A phenylalanine on one helix of an arthropod alpha-actinin-like protein offers a binder an aromatic surface, set among aliphatic side chains, a lysine and a nearby acidic stretch. The binder here is a nanobody, numbered sequentially along its chain. Every structure is computed, and every outcome reflects a predicted interface, not a measured affinity.

Target sequence: MGELRGLKALEAWSRKATDGYKGVKVCNLTTSWRDGLAFCALIHHFRPDLIEFDSLTKENALFNNQLAFSVAAKHLGVTALLDAEDMVTCAEPDLWSVATYLSQFYEVFEGSKHRTTTTDKPSTQPSNH

Starting nanobody: DVQLQESGGGSVQAGGSLTLSCTASGLESRDVAMGWYRQAPGKERELIATIYDGVGTNYKDSVQGRFIITRDNTGDNTKSTVTLQMNRLKPEDTAVYYCNTFELGTGRRTWGQGTRVTVSS

This is the structural model for those sequences.
Amino acid sequence: MGELRGLKALEAWSRKATDGYKGVKVCNLTTSWRDGLAFCALIHHFRPDLIEFDSLTKENALFNNQLAFSVAAKHLGVTALLDAEDMVTCAEPDLWSVATYLSQFYEVFEGSKHRTTTTDKPSTQPSNH
Amino acid sequence: DVQLQESGGGSVQAGGSLTLSCTASGLESRDVAMGWYRQAPGKERELIATIYDGVGTNYKDSVQGRFIITRDNTGDNTKSTVTLQMNRLKPEDTAVYYCNTFELGTGRRTWGQGTRVTVSS
């Protein structure tokens, strides 16, 4: 990722991946991520087997962040660089912290996507070892 | 296959309490979300409470503080039981309550057959 262009690209990528999720509208790399629904939607978009998205509400922001960070670490190898309590209590999460965390998802999903999403629309995801 | 057995429903006066139980069997791992949805006549099924092992609990706002979901993780990982303690029940809580599991990693969702709860004013 370049400097500002890399941040804009990461924002656009995450916005596209989370488009259509109820209660999720990615407008930035800070406040849009506070309630944890955008993180859960991002995970669900690429791995719907890991998140039961329709059971989540924006009002349970601490739980949503805890879920996203735990699932991502356990199942995707994404290191939990953010603290769920900080996301909820901080009015404006640190841009670079959120961007660094999201860049891990970009690496995991875009690399894996190019290897696994080639041709068959109805196929299920194979092994994720 | 995952199978769910629900119990504990019935009729109670407003202000009373009921406990629902749901036992899941045939689980492939403990990495599963378990909980309840409910459906009142003519309404859509709605989330009430879920519990994720090692993460926490998620409640619908209207039941927060009145309902308590707990999960027994002391057995092997093919069987698990969740309990919903419903306190200070209101006529608006009248519905069929459905146990639900969502297995992480497989995406398999399983529904119970439903347990009727009736709250009289």
């Amino acid at each position: 990722m370049g400097e500002l262009r890399g941040l804009k690209a990461l924002e656009a990528w995450s916005r596209k991946a989370t488009d259509g999720y109820k209660g999720v509208k990615v407008c930035n790399l800070t406040t849009s991520w506070r309630d944890g629904l955008a993180f859960c939607a991002l995970i669900h978009h690429f791995r719907p087997d890991l998140i039961e998205f329709d059971s989540l509400t924006k009002e349970n922001a601490l739980f949503n962040n805890q879920l996203a960070f735990s699932v991502a670490a356990k199942h995707l190898g994404v290191t939990a660089l953010l603290d769920a309590e900080d996301m909820v209590t901080c009015a404006e999460p640190d841009l670079w912290s959120v961007a660094t965390y999201l860049s891990q998802f970009y690496e995991v999903f875009e690399g894996s996507k190019h290897r696994t999403t080639t041709t068959d629309k109805p196929s299920t995801q194979p092994s994720n070892h | 296959d995952v199978q769910l057995q629900e119990s504990g429903g019935g009729s109670v006066q407003a202000g009373g309490s009921l406990t629902l139980s749901c036992t899941a069997s045939g689980l492939e791992s403990r990495d599963v979300a378990m909980g309840w949805y409910r459906q009142a006549p003519g309404k859509e099924r709605e989330l009430i409470a879920t519990i994720y092992d090692g993460v926490g609990t998620n409640y619908k706002d209207s039941v927060q503080g009145r309902f308590i979901i707990t999960r027994d993780n002391t057995g092997d990982n093919t069987k698990s039981t969740v309990t919903l303690q419903m306190n200070r029940l209101k006529p608006e809580d009248t519905a069929v309550y459905y146990c639900n599991t969502f297995e992480l990693g497989t995406g398999r969702r399983t529904w119970g057959q439903g347990t009727r709860v009736t709250v009289s004013s």

In the starting model, CDR2 covers that phenylalanine, the target's F63. CDR3 lies along the target's D49, I51 and E52, while D31 of CDR1 forms a salt bridge with the target's K74. Each trial edits the baseline, the best nanobody so far.

Trial 1 is V55->N + T57->Y in CDR2. V55 rests on the target's F63, Q66 and L67, and T57 grazes its N60 and F63. The predicted interaction loses a great deal of strength against the baseline, and the variant finds no reliable placement. A polar amide may suit this greasy patch poorly, or the tyrosine may crowd it.

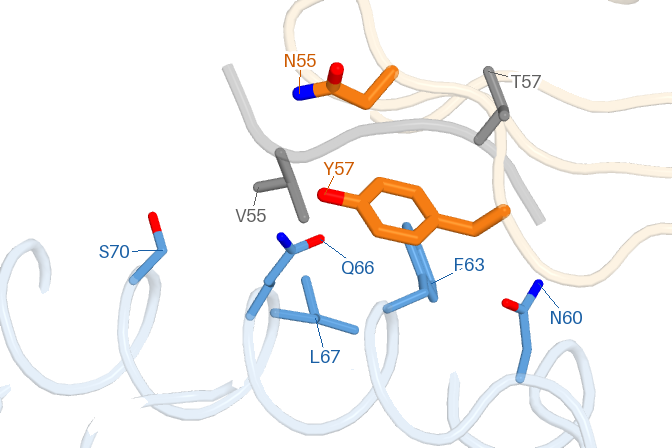
V55->N + T57->Y overlaid on the baseline pose near target N60, F63, Q66 and L67, with old side chains gray, new ones orange and target residues blue. Here and below, any dashes link polar atoms that lie close in one sampled model; only those that persist from model to model count as bonds in the text.

Trial 2 is Y52->L + G56->I + N100->Y + G105->R. In CDR2, Y52 lies against target F63 and L67, and G56 brushes F63. In CDR3, N100 skims target E52, and G105 shares a backbone hydrogen bond with target D49. The set is predicted to strongly disfavor complex formation. No dependable pose emerges, and the blame cannot be divided among these edits.

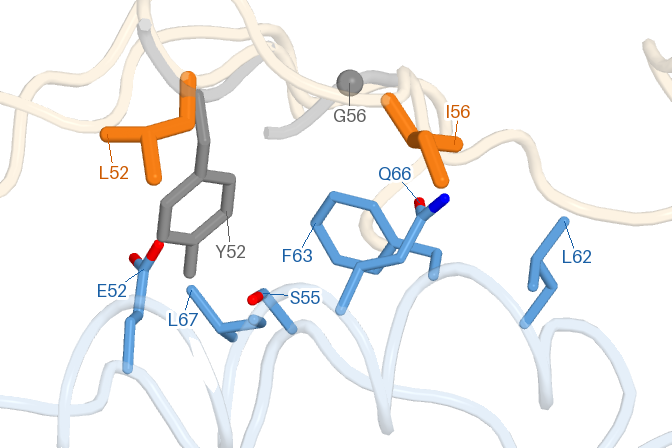
Y52->L + G56->I overlaid on the baseline pose near target F63, Q66 and L67.

Trial 3 is D31->S + T57->R + G105->L + G107->T. D31 pairs with target K74 and hydrogen-bonds to H75, while T57 grazes target N60 and F63. G105 bonds to the backbone of target D49, which G107 just reaches. With these edits, modelled binding appears greatly diminished, and the placement becomes uncertain. Removing the salt bridge and enlarging the loop glycines are both plausible costs.

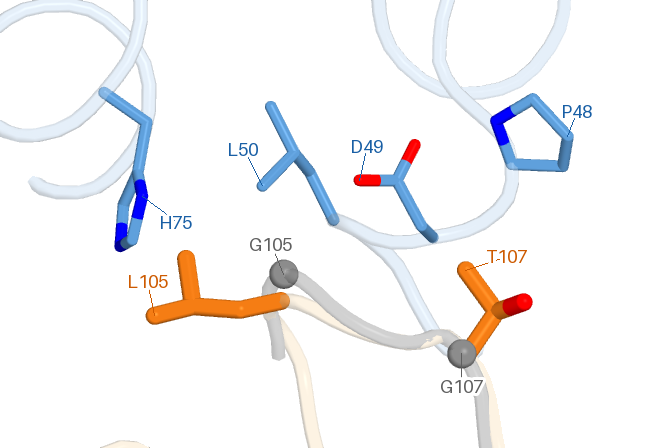
G105->L + G107->T overlaid on the baseline pose near target P48, D49 and L50.

Trial 4 is T50->M + R109->K. T50 in CDR2 has no consistent target contact, and R109 in CDR3 forms a salt bridge with target E52. The predicted interaction gains strength, and this variant becomes the baseline. K109 keeps the bridge, and M50 still makes no regular contact. The binder's F102 now also reaches target L50, while its N58 loses packing against target N60. A subtle reseating may explain the gain, but neither edit is isolated.

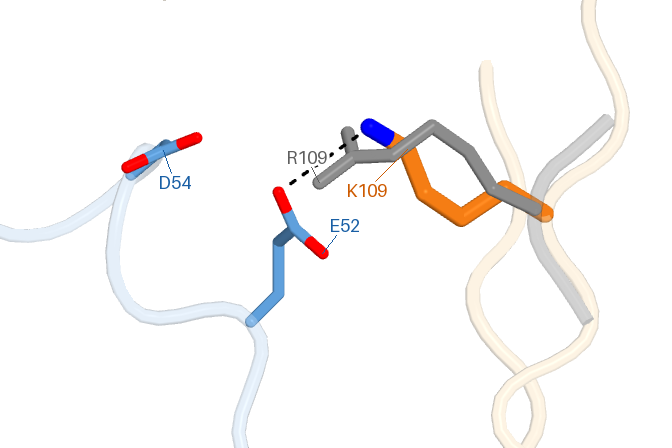
R109->K beside target E52 and D54.

Trial 5 is N58->S in CDR2. N58 hydrogen-bonds to the target's N60 and S55 backbone, and leans on F63. The edit is predicted to leave complex formation about unaffected, so it is not kept. Serine retains the N60 bond and F63 contact but gives up S55, and the binder's M50 now meets F63. The S55 bond seems dispensable, or the new packing offsets its loss.

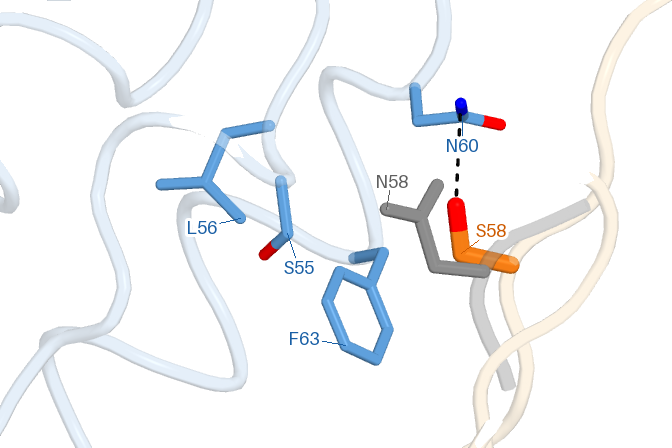
N58->S among target S55, N60 and F63.

Trial 6 is F102->V + G107->K in CDR3. F102 spreads across target D49, L50, I51 and E52, and G107 lightly touches D49. With this pair, computed binding appears sharply diminished, and no trustworthy pose remains. Valine probably cannot cover what the ring covers, though the lysine may also interfere.

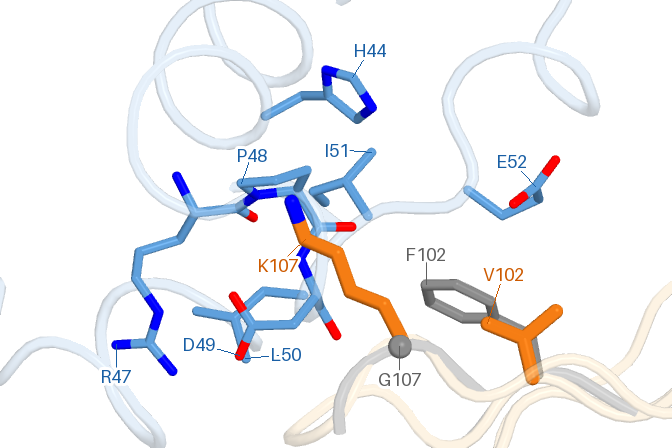
F102->V + G107->K overlaid on the baseline pose along target D49, L50, I51 and E52.

Trial 7 is G56->M, at a CDR2 glycine that only brushes target F63. The predicted interaction keeps roughly the strength of the baseline, which stands. Methionine settles against target F63, Q66 and S70, but the binder's V55 lets go of Q66 and L67. There is room for a side chain here, yet the gained and lost contacts apparently cancel.

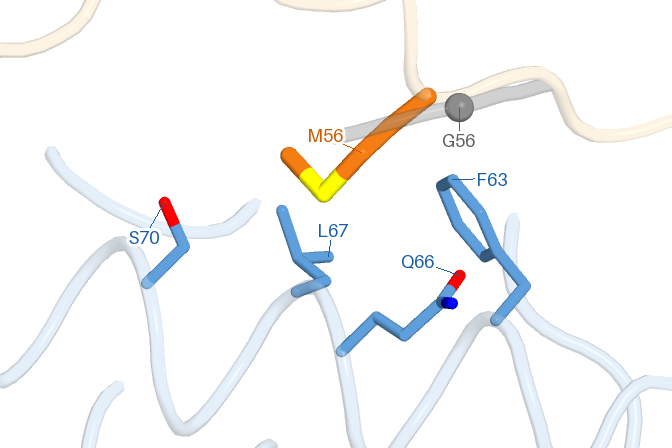
G56->M beside target F63, Q66, L67 and S70.

Trial 8 is G105->S + K109->Y in CDR3. G105 makes the backbone bond to target D49, and K109 the salt bridge to target E52. Together the edits are predicted to heavily disfavor complex formation, and the nanobody cannot be placed with confidence. Tyrosine cannot supply the positive charge, and even serine may disturb a loop shape that glycine allows.

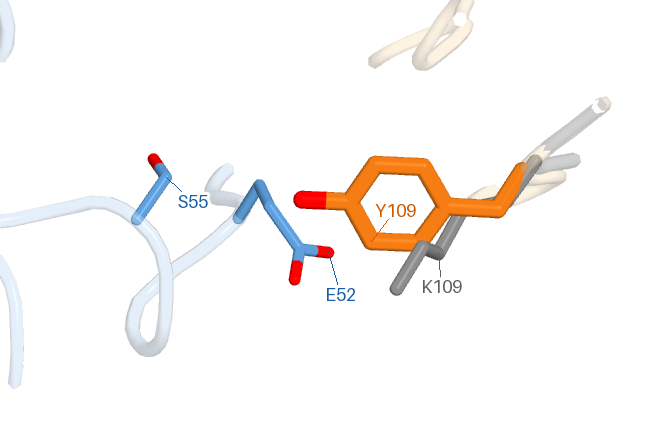
K109->Y overlaid on the baseline pose near target E52 and S55.

Trial 9 is K109->Y alone, replacing the lysine paired with target E52. Modelled binding appears diminished, and the edit is dropped. Tyrosine still lies against E52 but forms no salt bridge, suggesting that the charge matters beyond simple contact. The loss is milder than in trial 8, which points to an added cost from G105->S there.

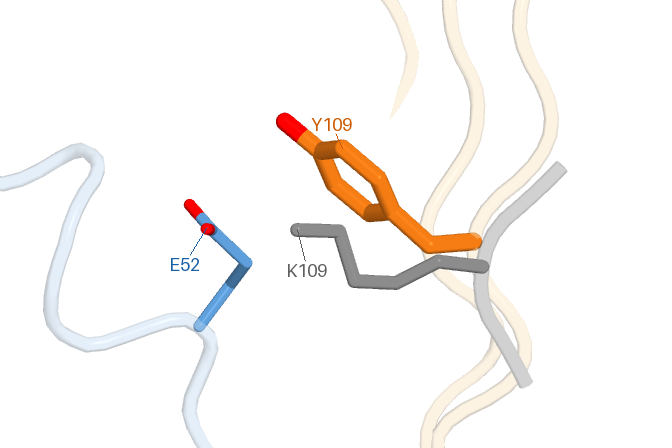
K109->Y next to target E52.

Trial 10 is F102->W + L104->Y + G107->K + K109->D, all in CDR3. On the target, F102 covers D49 through E52, L104 touches H75, G107 grazes D49 and K109 pairs with E52. The predicted interaction falls far below the baseline, with no credible pose. Aspartate would repel E52, and the larger rings may not fit, but these effects are not separated.

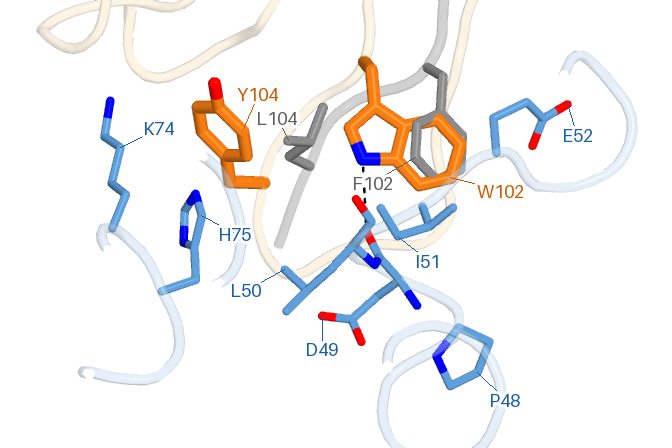
F102->W + L104->Y near target D49, L50, I51, E52 and H75.

Trial 11 is G56->Y + T57->S + N58->T + N100->D. G56 and T57 skim target F63. N58 touches F63 and hydrogen-bonds to target N60 and the S55 backbone, while N100 has no stable contact. The set is predicted to favor complex formation, and it becomes the baseline.

Y56 now lies against target F63 and Q66, and S57 stays marginal. T58 keeps the N60 bond and presses on N60 and F63, without the S55 bond. Elsewhere in the binder, M50 meets F63, Y52 gains packing with target V71 and a hydrogen bond to K74, and V55 leaves Q66 and L67. Fuller coverage of the helix may outweigh placing D100 near the like charge of target E52, though no single edit can take the credit.

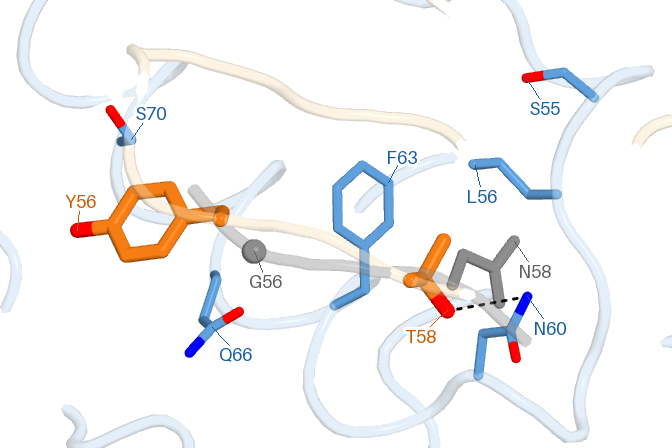
G56->Y + N58->T around target N60, F63 and Q66.

Trial 12 is Y56->L + G107->Q. Y56 contacts target F63 and Q66, and G107 sits at the edge of target D49. With these edits, predicted binding appears much diminished. Leucine keeps the same partners, and glutamine adds a hydrogen bond to the target's P48 backbone and packing with P48 and D49. However, the binder's Y52 loses F63, T58 loses packing with N60, and F102 loses D49. The new contacts may come at the price of unseating established ones.

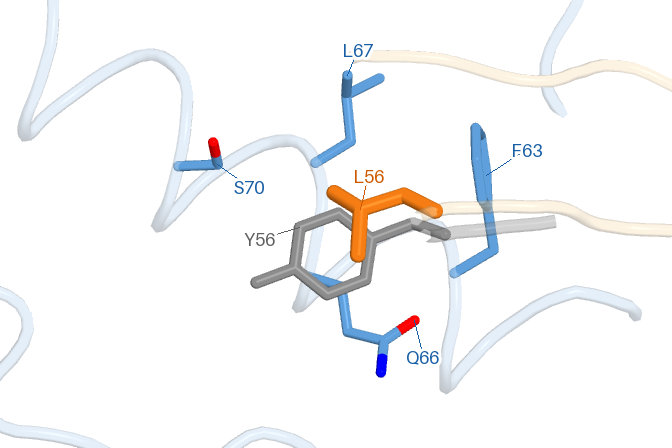
Y56->L beside target F63, Q66 and L67.

Trial 13 is E28->I + S57->T + D100->N + F102->R. E28 in CDR1 has no regular contact, S57 brushes target F63, D100 sits near target E52, and F102 spans target D49 through E52. The computed interaction is far weaker than the baseline's, and no pose is convincing. Two edits merely restore starting residues, so suspicion falls mainly on the loss of the ring.

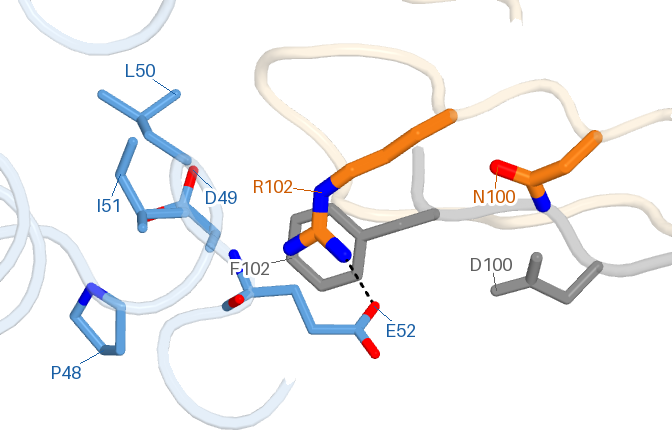
D100->N + F102->R along target D49, L50, I51 and E52.

Trial 14 is F102->R alone, replacing the ring that lies across target D49, L50, I51 and E52. The edit is predicted to strongly disfavor complex formation, again leaving the placement unresolved, so it could account for trial 13 by itself. Despite the acidic neighbors, this spot seems to need nonpolar packing against L50 and I51 more than a positive charge.

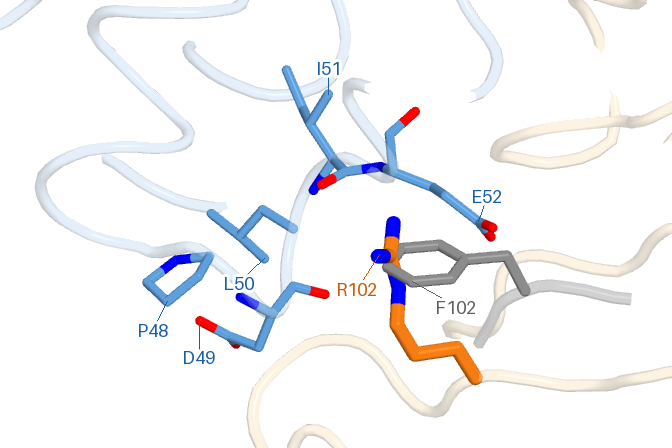
F102->R against target D49, L50, I51 and E52.

Trial 15 is Y52->L + K109->R. Y52 contacts target F63, L67 and V71 and hydrogen-bonds to K74, while K109 pairs with target E52. With this pair, modelled binding appears severely diminished, without a reliable pose. Arginine makes the same salt bridge in the starting design, so the likelier cause is leucine, which lacks tyrosine's reach and hydroxyl.

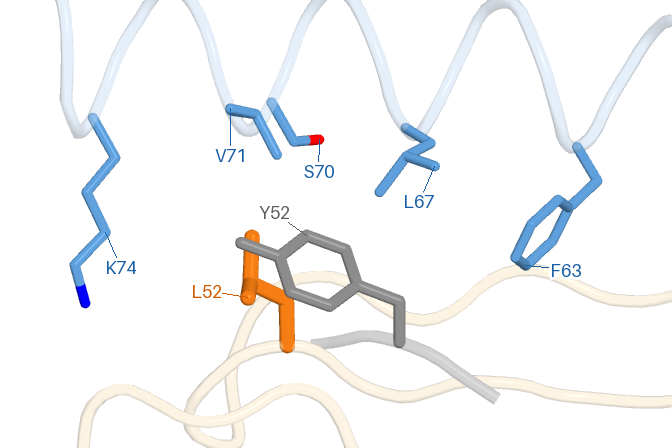
Y52->L near target F63, L67, V71 and K74.

Trial 16 is L104->M in CDR3, where leucine touches target L50, V71 and H75. The predicted interaction gains strength, and the variant becomes the baseline. Methionine keeps L50 and V71 and releases H75. Its flexible, unbranched chain may fit the nonpolar patch better, but the contacts alone do not explain the gain.

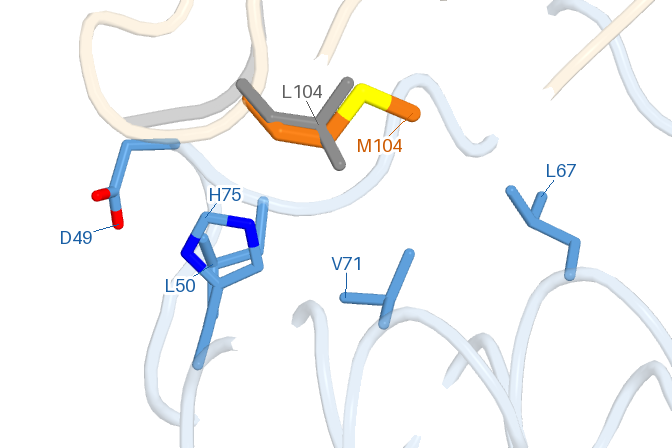
L104->M among target L50, V71 and H75.

That variant is the best overall, carrying T50->M + G56->Y + T57->S + N58->T + N100->D + L104->M + R109->K. It has a confidently modelled interface and is predicted to bind far better than the start.

Final nanobody: DVQLQESGGGSVQAGGSLTLSCTASGLESRDVAMGWYRQAPGKERELIAMIYDGVYSTYKDSVQGRFIITRDNTGDNTKSTVTLQMNRLKPEDTAVYYCDTFEMGTGRKTWGQGTRVTVSS

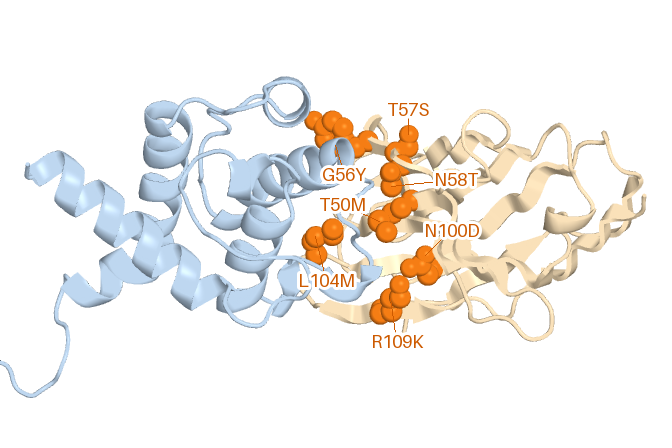
The whole final complex, with the target pale blue, the nanobody pale orange and the side chains that differ from the start as orange spheres.

For this target, the predictions favor nonpolar coverage flanked by matched charges. Around the target's F63, L67 and V71, the best binder places tyrosines at 52 and 56 and methionine at 50, with a small hydrogen-bonding residue at 58 for target N60. The target's L50 and I51 suit phenylalanine at binder position 102, with methionine at 104 bridging L50 and V71. Target E52 favors a positive side chain at 109, and target K74 pairs with the binder's D31 and D53. Glycines at 105 and 107 hydrogen-bond through their backbones to target D49.

The predictions argue most directly against arginine at 102 and against trading the charge at 109 for tyrosine. Every variant that replaces the binder's Y52, G105 or G107 also fares far worse, although always alongside other edits, so the cautious course is to keep that ring and leave both glycines in place.